# An antibody Fv against the clostridial RQC P-site tRNA stabilizing factor

A loop methionine, flexible and nonpolar among charged and polar neighbours, marked this site on the RQC P-site tRNA stabilizing factor from Clostridia. Binding was never measured; all structures and outcomes here were computed predictions.

Target sequence: MRLDKFLKLSRLIKRRTVAKEACDKGMVSVNGKVAKAGDILKVGDIIEIDFGTRVIKAEVLDLKEHALKEDAEKMYRLI

Starting Fv: VH: QVQLKQSGPGLVQPSQSLSITCTVSGFSLTNNFVHWVRQSPGKGLEWLGVIYIGGPTDYNTPFTSRLSINKDNSKSQVFFKMNSLQSNDTAIYYCARGKLGNILIFDYWGQGTLVTVSA VL: DILLTQSPVILSVSPGERVSFSCRASQSIDYYLHWYQQRTNGSPRLLIKYTNQLVSGIPSRFSGSGSGTDFTLSINSVESEDIADYYCQQTFQLPLTFGAGTKLELK

Predicted structure:
Amino acid sequence: MRLDKFLKLSRLIKRRTVAKEACDKGMVSVNGKVAKAGDILKVGDIIEIDFGTRVIKAEVLDLKEHALKEDAEKMYRLI
Amino acid sequence: QVQLKQSGPGLVQPSQSLSITCTVSGFSLTNNFVHWVRQSPGKGLEWLGVIYIGGPTDYNTPFTSRLSINKDNSKSQVFFKMNSLQSNDTAIYYCARGKLGNILIFDYWGQGTLVTVSA
Amino acid sequence: DILLTQSPVILSVSPGERVSFSCRASQSIDYYLHWYQQRTNGSPRLLIKYTNQLVSGIPSRFSGSGSGTDFTLSINSVESEDIADYYCQQTFQLPLTFGAGTKLELK
């Protein structure tokens, strides 16, 4: 699953414009390396998003495409 | 070894432009952020702006109309340009590194460039 | 903009004494307060990040505490190499702001 699609489906970043800005600014890393929107995720990947004013760190748990909003929080675990 | 090396000191006439080149080594501009900070007797340390890994910038509001930060990743260079200098722009100008995980905290600084604007 | 007020302006101490530097924020900044050292003719050097996290390579005699609006940098036994100006910085919001500094001098 692409990083940008994961961020959208998981709602790890609630506002889509903020998620796009973070990727464009290079604020997102996967396993300690700066990531692009098109990077392919796997289960167990560690995503870090550094907004400067706060940092979000999460482990990828599930990459299934879910239709329900309630399933979005099950896609990751906050660290 | 991480290093930020700045172009030398400058005397600038009122209303002219300031240009400083920050050349970095020991890290890549594709993985790190560069900030600019100045230090003056009147205002102390003052954050001017940042260039992000991807190329976007944020500027401190008073400088938005006259500040431009650019970079060349392949040359490991960051370019600072400020227009319309006045005497109160006399300061030491620094480039400083923010790294992913701590993008707004400056773990390495350049040596500083003293800029004097003649009265 | 978030104002950071440092006090006192100057600290005069004898070698081996404990010293504390105060930084007060105009609004809560949680723990998003960082400390820098600047020796004469030098560039700022990061000492402590996020209130109390000692940066690698910084001597353990430095420590930080506080939260919200009131923050403290401490040196538990001052050495001659600690003669410098000390600045706090907040990263809670843009624009980033610094305190005016506290000068440490030895008697």

Binder residues carry H: for the heavy chain or L: for the light chain, and target residues have no prefix. Numbering is sequential along each chain.

In the starting model, CDR-H2 lay against Lys25, Gly26, Met27 and Val34, with a salt bridge from H:Asp58 to Lys25. CDR-H3 covered Met27, Asp50 and Gly52, while CDR-L1 reached Thr53.

## Round 1: H:N31E, H:Y52E and H:L100I

Of the two, the starting design and this triple variant, the better predicted binder was the starting design, by far. H:Tyr52 had rested on Lys25 and Met27, H:Leu100 had touched Met27, and H:Asn31 in CDR-H1 had grazed Val34. The variant could not be placed reliably. Trading a ring for a carboxylate beside methionine may have hurt, but no mutation was isolated.

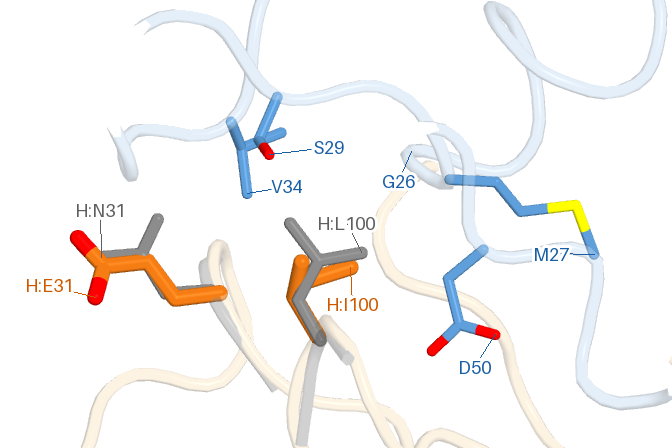
H:L100I and H:N31E are overlaid on the earlier pose near Met27, Val34 and Asp50, with old side chains gray, new ones orange and target residues blue. In every panel, a dashed line is a polar contact in that particular model; the description keeps to bonds found in a majority of the models.

## Round 2: H:Y52D, H:I53Y and H:G101K

This variant looked like a far worse binder in prediction than the working design, still the starting Fv. Besides removing the H:Tyr52 ring, it altered H:Ile53 and H:Gly101, whose backbones had hydrogen-bonded to Lys25 and Asp50 respectively. Larger side chains might have crowded those bonds, though no dependable pose emerged to show it.

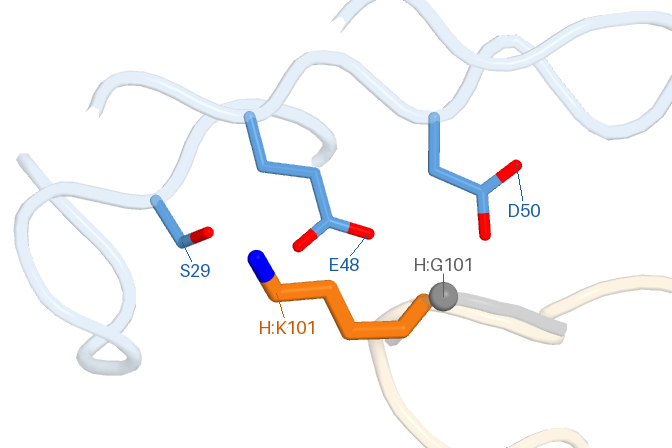
H:G101K is overlaid on the earlier pose beside Ser29, Glu48 and Asp50.

## Round 3: H:L100I, H:G101I and H:N102K

Once these mutations were in CDR-H3, predicted affinity was lower, and they were dropped. H:Leu100 had met Met27, and the next two residues had offered backbone hydrogen bonds to Asp50. Glycine and asparagine adopt turns that branched isoleucine resists, so the loop may have changed shape, but the variant's placement was uncertain.

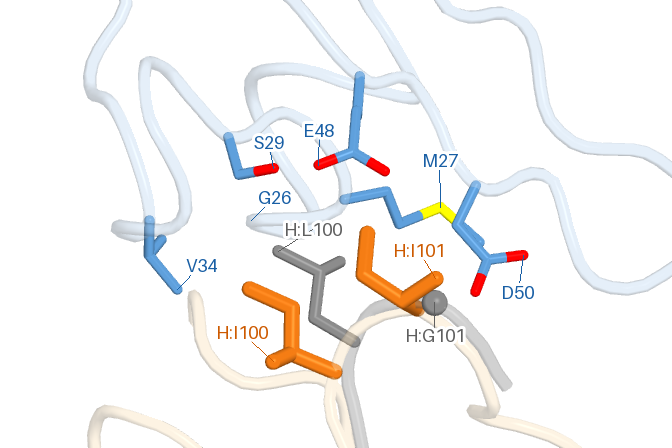
H:L100I and H:G101I are shown with Met27, Ser29, Glu48 and Asp50.

## Round 4: H:L100F

Variant H:L100F, modelled against the target, showed a large gain in affinity and became the working design. Leucine had reached only Met27, whereas phenylalanine also lay across the strand residues Val28, Ser29, Glu48 and Asp50. A flat ring can cover backbone and the carbon portions of polar side chains, and that broader fit probably explained the gain.

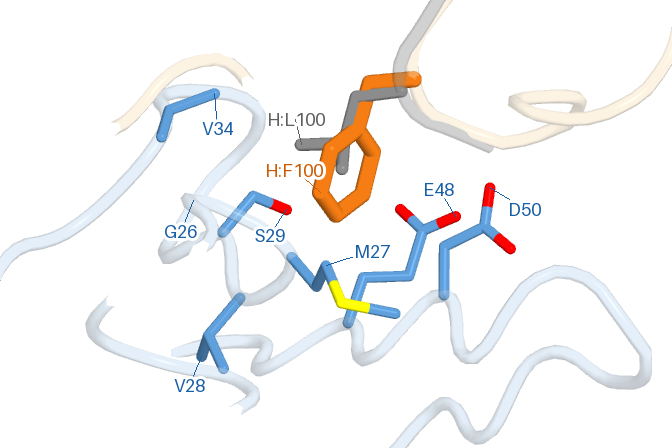
H:L100F is shown with Met27, Val28, Ser29, Glu48 and Asp50.

## Round 5: L:Y32L

Computed affinity following L:Y32L turned out higher, and the mutation was kept. The CDR-L1 tyrosine had leaned on Thr53 and hydrogen-bonded to its backbone; leucine retained only the packing. The contacts alone did not explain the improvement, although a smaller side chain may have sat more comfortably there.

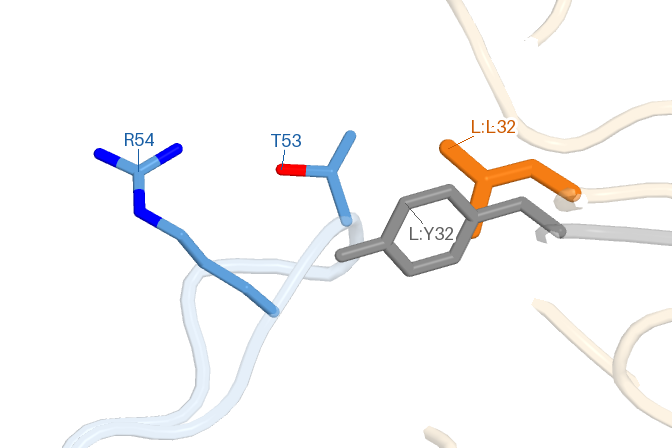
L:Y32L is shown beside Thr53 and Arg54.

## Round 6: H:F100Y

The change was H:F100Y, and the predicted effect was a far looser hold on the target. Tyrosine added hydrogen bonds to the backbones of Met27, Ser29 and Glu48 but lost contact with Val28. Burying a hydroxyl means stripping away its water, and the new bonds perhaps failed to repay that cost. Phenylalanine stayed.

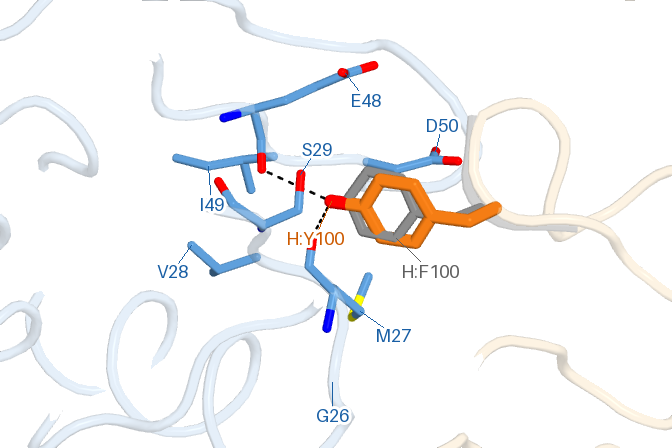
H:F100Y is shown among Met27, Val28, Ser29 and Glu48.

## Round 7: L:L32W

Between the working design and the L:L32W variant, the better predicted binder was the working design. Tryptophan kept leucine's contact with Thr53 and extended to Arg54. The extra reach brought no benefit, suggesting that the bulky indole, like tyrosine earlier, fitted less easily than leucine.

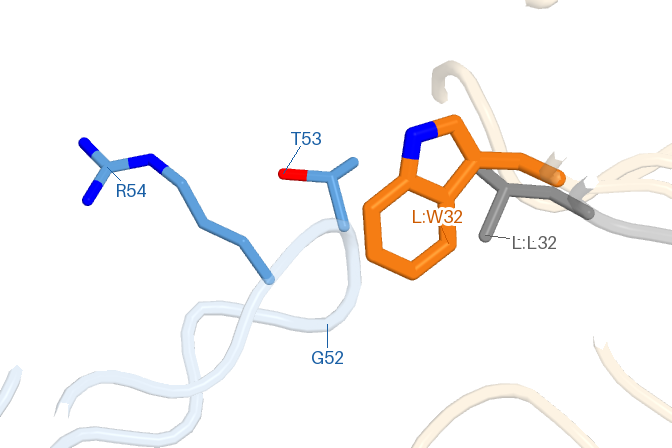
L:L32W is shown with Gly52, Thr53 and Arg54.

## Round 8: H:G54R

The H:G54R variant looked like neither a better nor a worse binder than the working design in prediction, and was not adopted. Glycine in CDR-H2 had only skimmed Asp24, Lys25 and Gly26. Arginine pressed against them and hydrogen-bonded to the Cys23 backbone, while H:Phe33 gained contact with Met27. However, H:Ile53 lost Gly26 and H:Pro56 lost Asp24, so the changes may have cancelled.

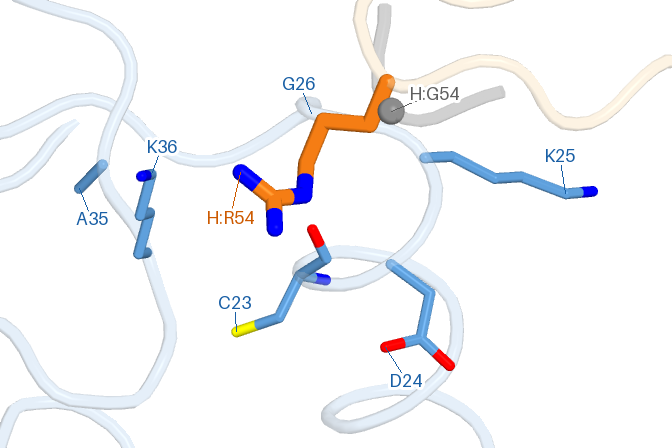
H:G54R is shown with Cys23, Asp24, Lys25 and Gly26.

## Round 9: H:F33M

With H:F33M in the sequence, expected affinity was essentially unchanged, and phenylalanine remained. This CDR-H1 residue had brushed Lys25 and Gly26, and methionine added only a faint touch on Met27. Neither side chain appeared to bear much of the interface.

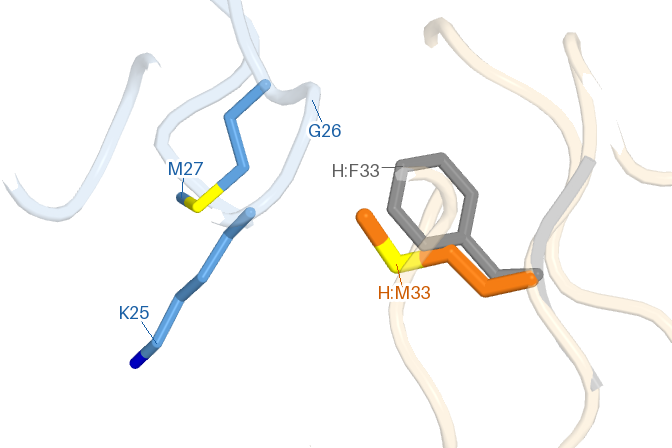
H:F33M is shown near Lys25, Gly26 and Met27.

## Round 10: L:T91S

Variant L:T91S, modelled against the target, showed no real change in affinity and was left out. Threonine in CDR-L3 had scarcely reached Thr53, and serine was similarly marginal to Gly52 and Thr53. Losing a methyl group at the rim presumably mattered little.

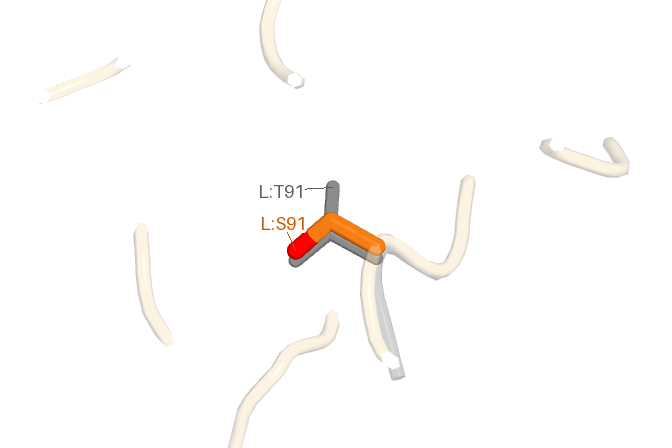
L:T91S is shown with no target residue near enough to draw.

## Round 11: H:F100R

Predicted affinity following H:F100R turned out far lower, so the working design stood. Arginine hydrogen-bonded to Ser29 and the Gly32 backbone but gave up all the ring's packing, while H:Tyr52 regained a contact with Met27. No salt bridge formed with Glu48 or Asp50. As with tyrosine, polar bonds seemed a poor substitute for a well-seated nonpolar ring.

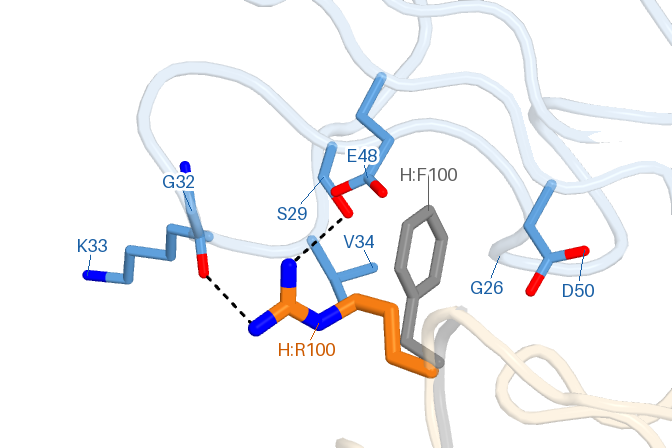
H:F100R is shown with Ser29, Gly32, Glu48 and Asp50.

## Round 12: H:G54A, H:G101P and H:I103M

These changes made the modelled hold on the target far looser and were discarded. H:Ala54 touched Lys25, and H:Met103 kept isoleucine's contacts while adding a backbone hydrogen bond to Asp50. H:Pro101 sat against Glu48, Asp50 and Val55, but glycine's backbone bond to Asp50 was gone. Proline has no amide hydrogen to donate, making it a plausible cause, though it was never tested alone.

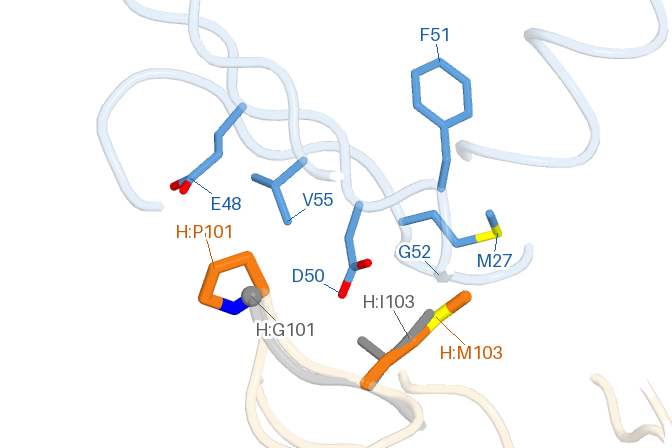
H:I103M and H:G101P are shown with Met27, Glu48, Asp50 and Val55.

## Round 13: H:Y52F, H:G54R and H:I103Y

Of the working design and this variant, the better predicted binder was the variant, and all three mutations were carried forward. H:Phe52 contacted Lys25 and Met27, where tyrosine had by then touched only Lys25. H:Arg54 repeated its round 8 contacts and added a main-chain hydrogen bond with Lys25. H:Tyr103 still covered Met27, Asp50 and Gly52, and its backbone now bonded to Asp50.

Elsewhere, the shifts of round 8 recurred and H:Phe100 reached Val34. Since arginine alone had been neutral, the gain probably involved one or both aromatic mutations beside Met27, possibly in cooperation with it.

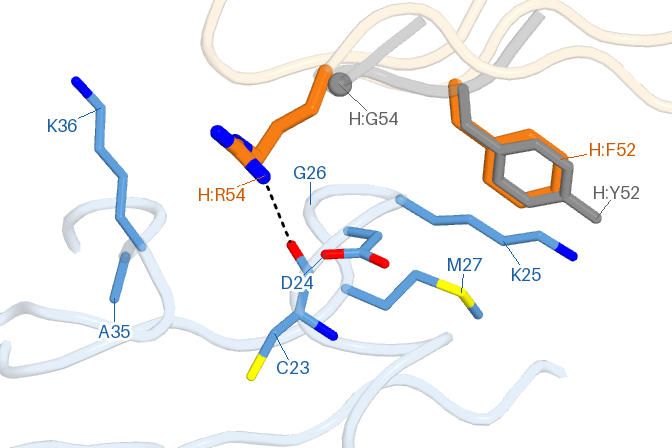
H:G54R and H:Y52F are shown with Cys23, Asp24, Lys25 and Met27.

## Round 14: H:I53M

The H:I53M variant looked like a far worse binder than the working design in prediction, and isoleucine stayed. Methionine preserved the main-chain bond with Lys25 and the Val34 contact, and added Gly26. Yet H:Arg54 lost its own main-chain bond with Lys25, and H:Phe100 lost Val34. The stiffer, branched isoleucine may have held those residues in position.

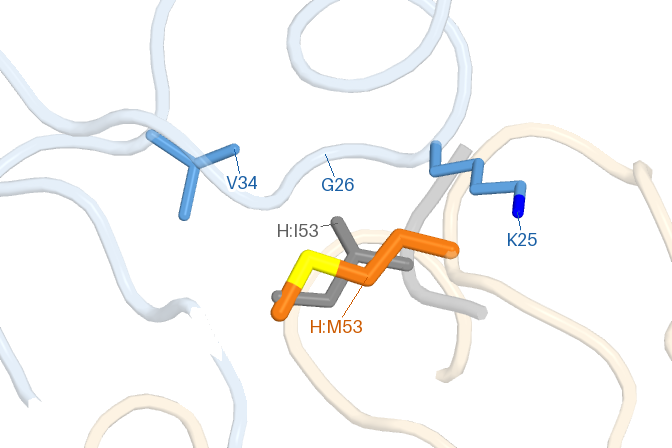
H:I53M is shown with Lys25, Gly26 and Val34.

## Round 15: H:R54Y, L:L32F and L:Y50G

Once these mutations were in the sequence, computed affinity was about the same, and none was kept. H:Tyr54 exchanged hydrogen bonds with Cys23 and Lys25 for bonds to the Val34 and Ala35 backbones, packing as far as Lys36, while H:Ile53 recovered Gly26. L:Phe32 stayed on Thr53, and L:Gly50 in CDR-L2 lost tyrosine's slight touch on Gly52. Individual gains and losses may have masked one another.

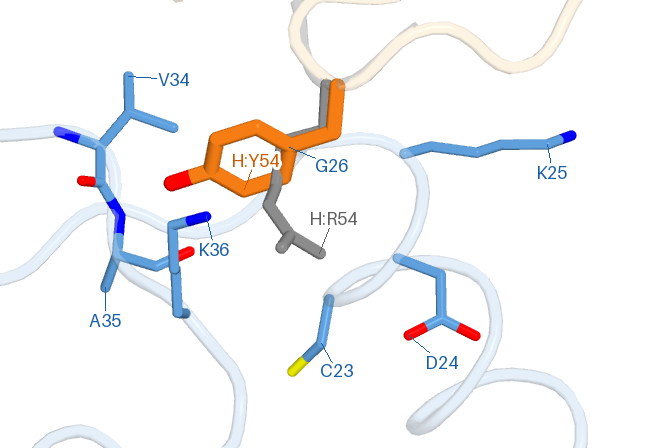
H:R54Y is shown with Cys23, Lys25, Val34, Ala35 and Lys36.

## The best design and what the target wanted

The round 13 design was the best overall, with far better predicted binding than the start and a confidently modelled interface. It carried H:Y52F, H:G54R, H:L100F, H:I103Y and L:Y32L.

Final Fv: VH: QVQLKQSGPGLVQPSQSLSITCTVSGFSLTNNFVHWVRQSPGKGLEWLGVIFIRGPTDYNTPFTSRLSINKDNSKSQVFFKMNSLQSNDTAIYYCARGKFGNYLIFDYWGQGTLVTVSA VL: DILLTQSPVILSVSPGERVSFSCRASQSIDYLLHWYQQRTNGSPRLLIKYTNQLVSGIPSRFSGSGSGTDFTLSINSVESEDIADYYCQQTFQLPLTFGAGTKLELK

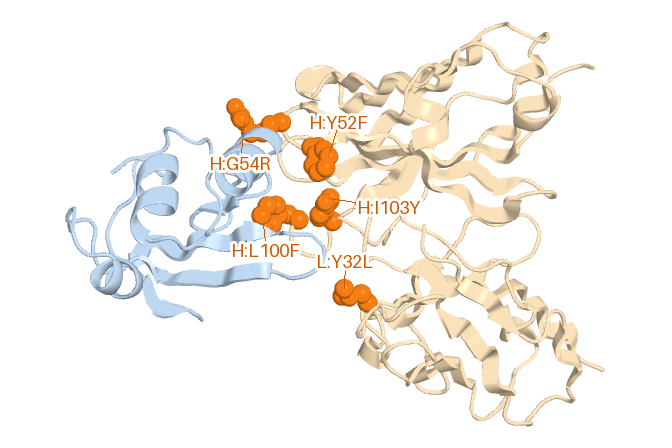
The whole final complex is shown with the target pale blue, the binder pale orange and side chains that differ from the start as orange spheres.

Above all, the predictions favored phenylalanine at H:100, spread over Met27 and the adjoining strands. They also favored isoleucine at H:53 beside Val34, and leucine over tyrosine or tryptophan at L:32 against Thr53. H:Phe52, H:Arg54 and H:Tyr103 were favored as a set. The backbones of H:Gly101 and H:Asn102 engaged Asp50, and H:Asp58 paired with Lys25, though that aspartate was never varied. H:33 and L:91 tolerated the mild substitutions tried, and H:54 accepted large side chains.

The predictions argued against a hydroxyl or positive charge at H:100 and flexible methionine at H:53. Less certainly, because they appeared only in combinations, acids at H:52 and replacements for H:Gly101 were disfavored. Overall, the predictions favored well-fitted nonpolar packing with backbone hydrogen bonds intact over extra side-chain hydrogen bonds.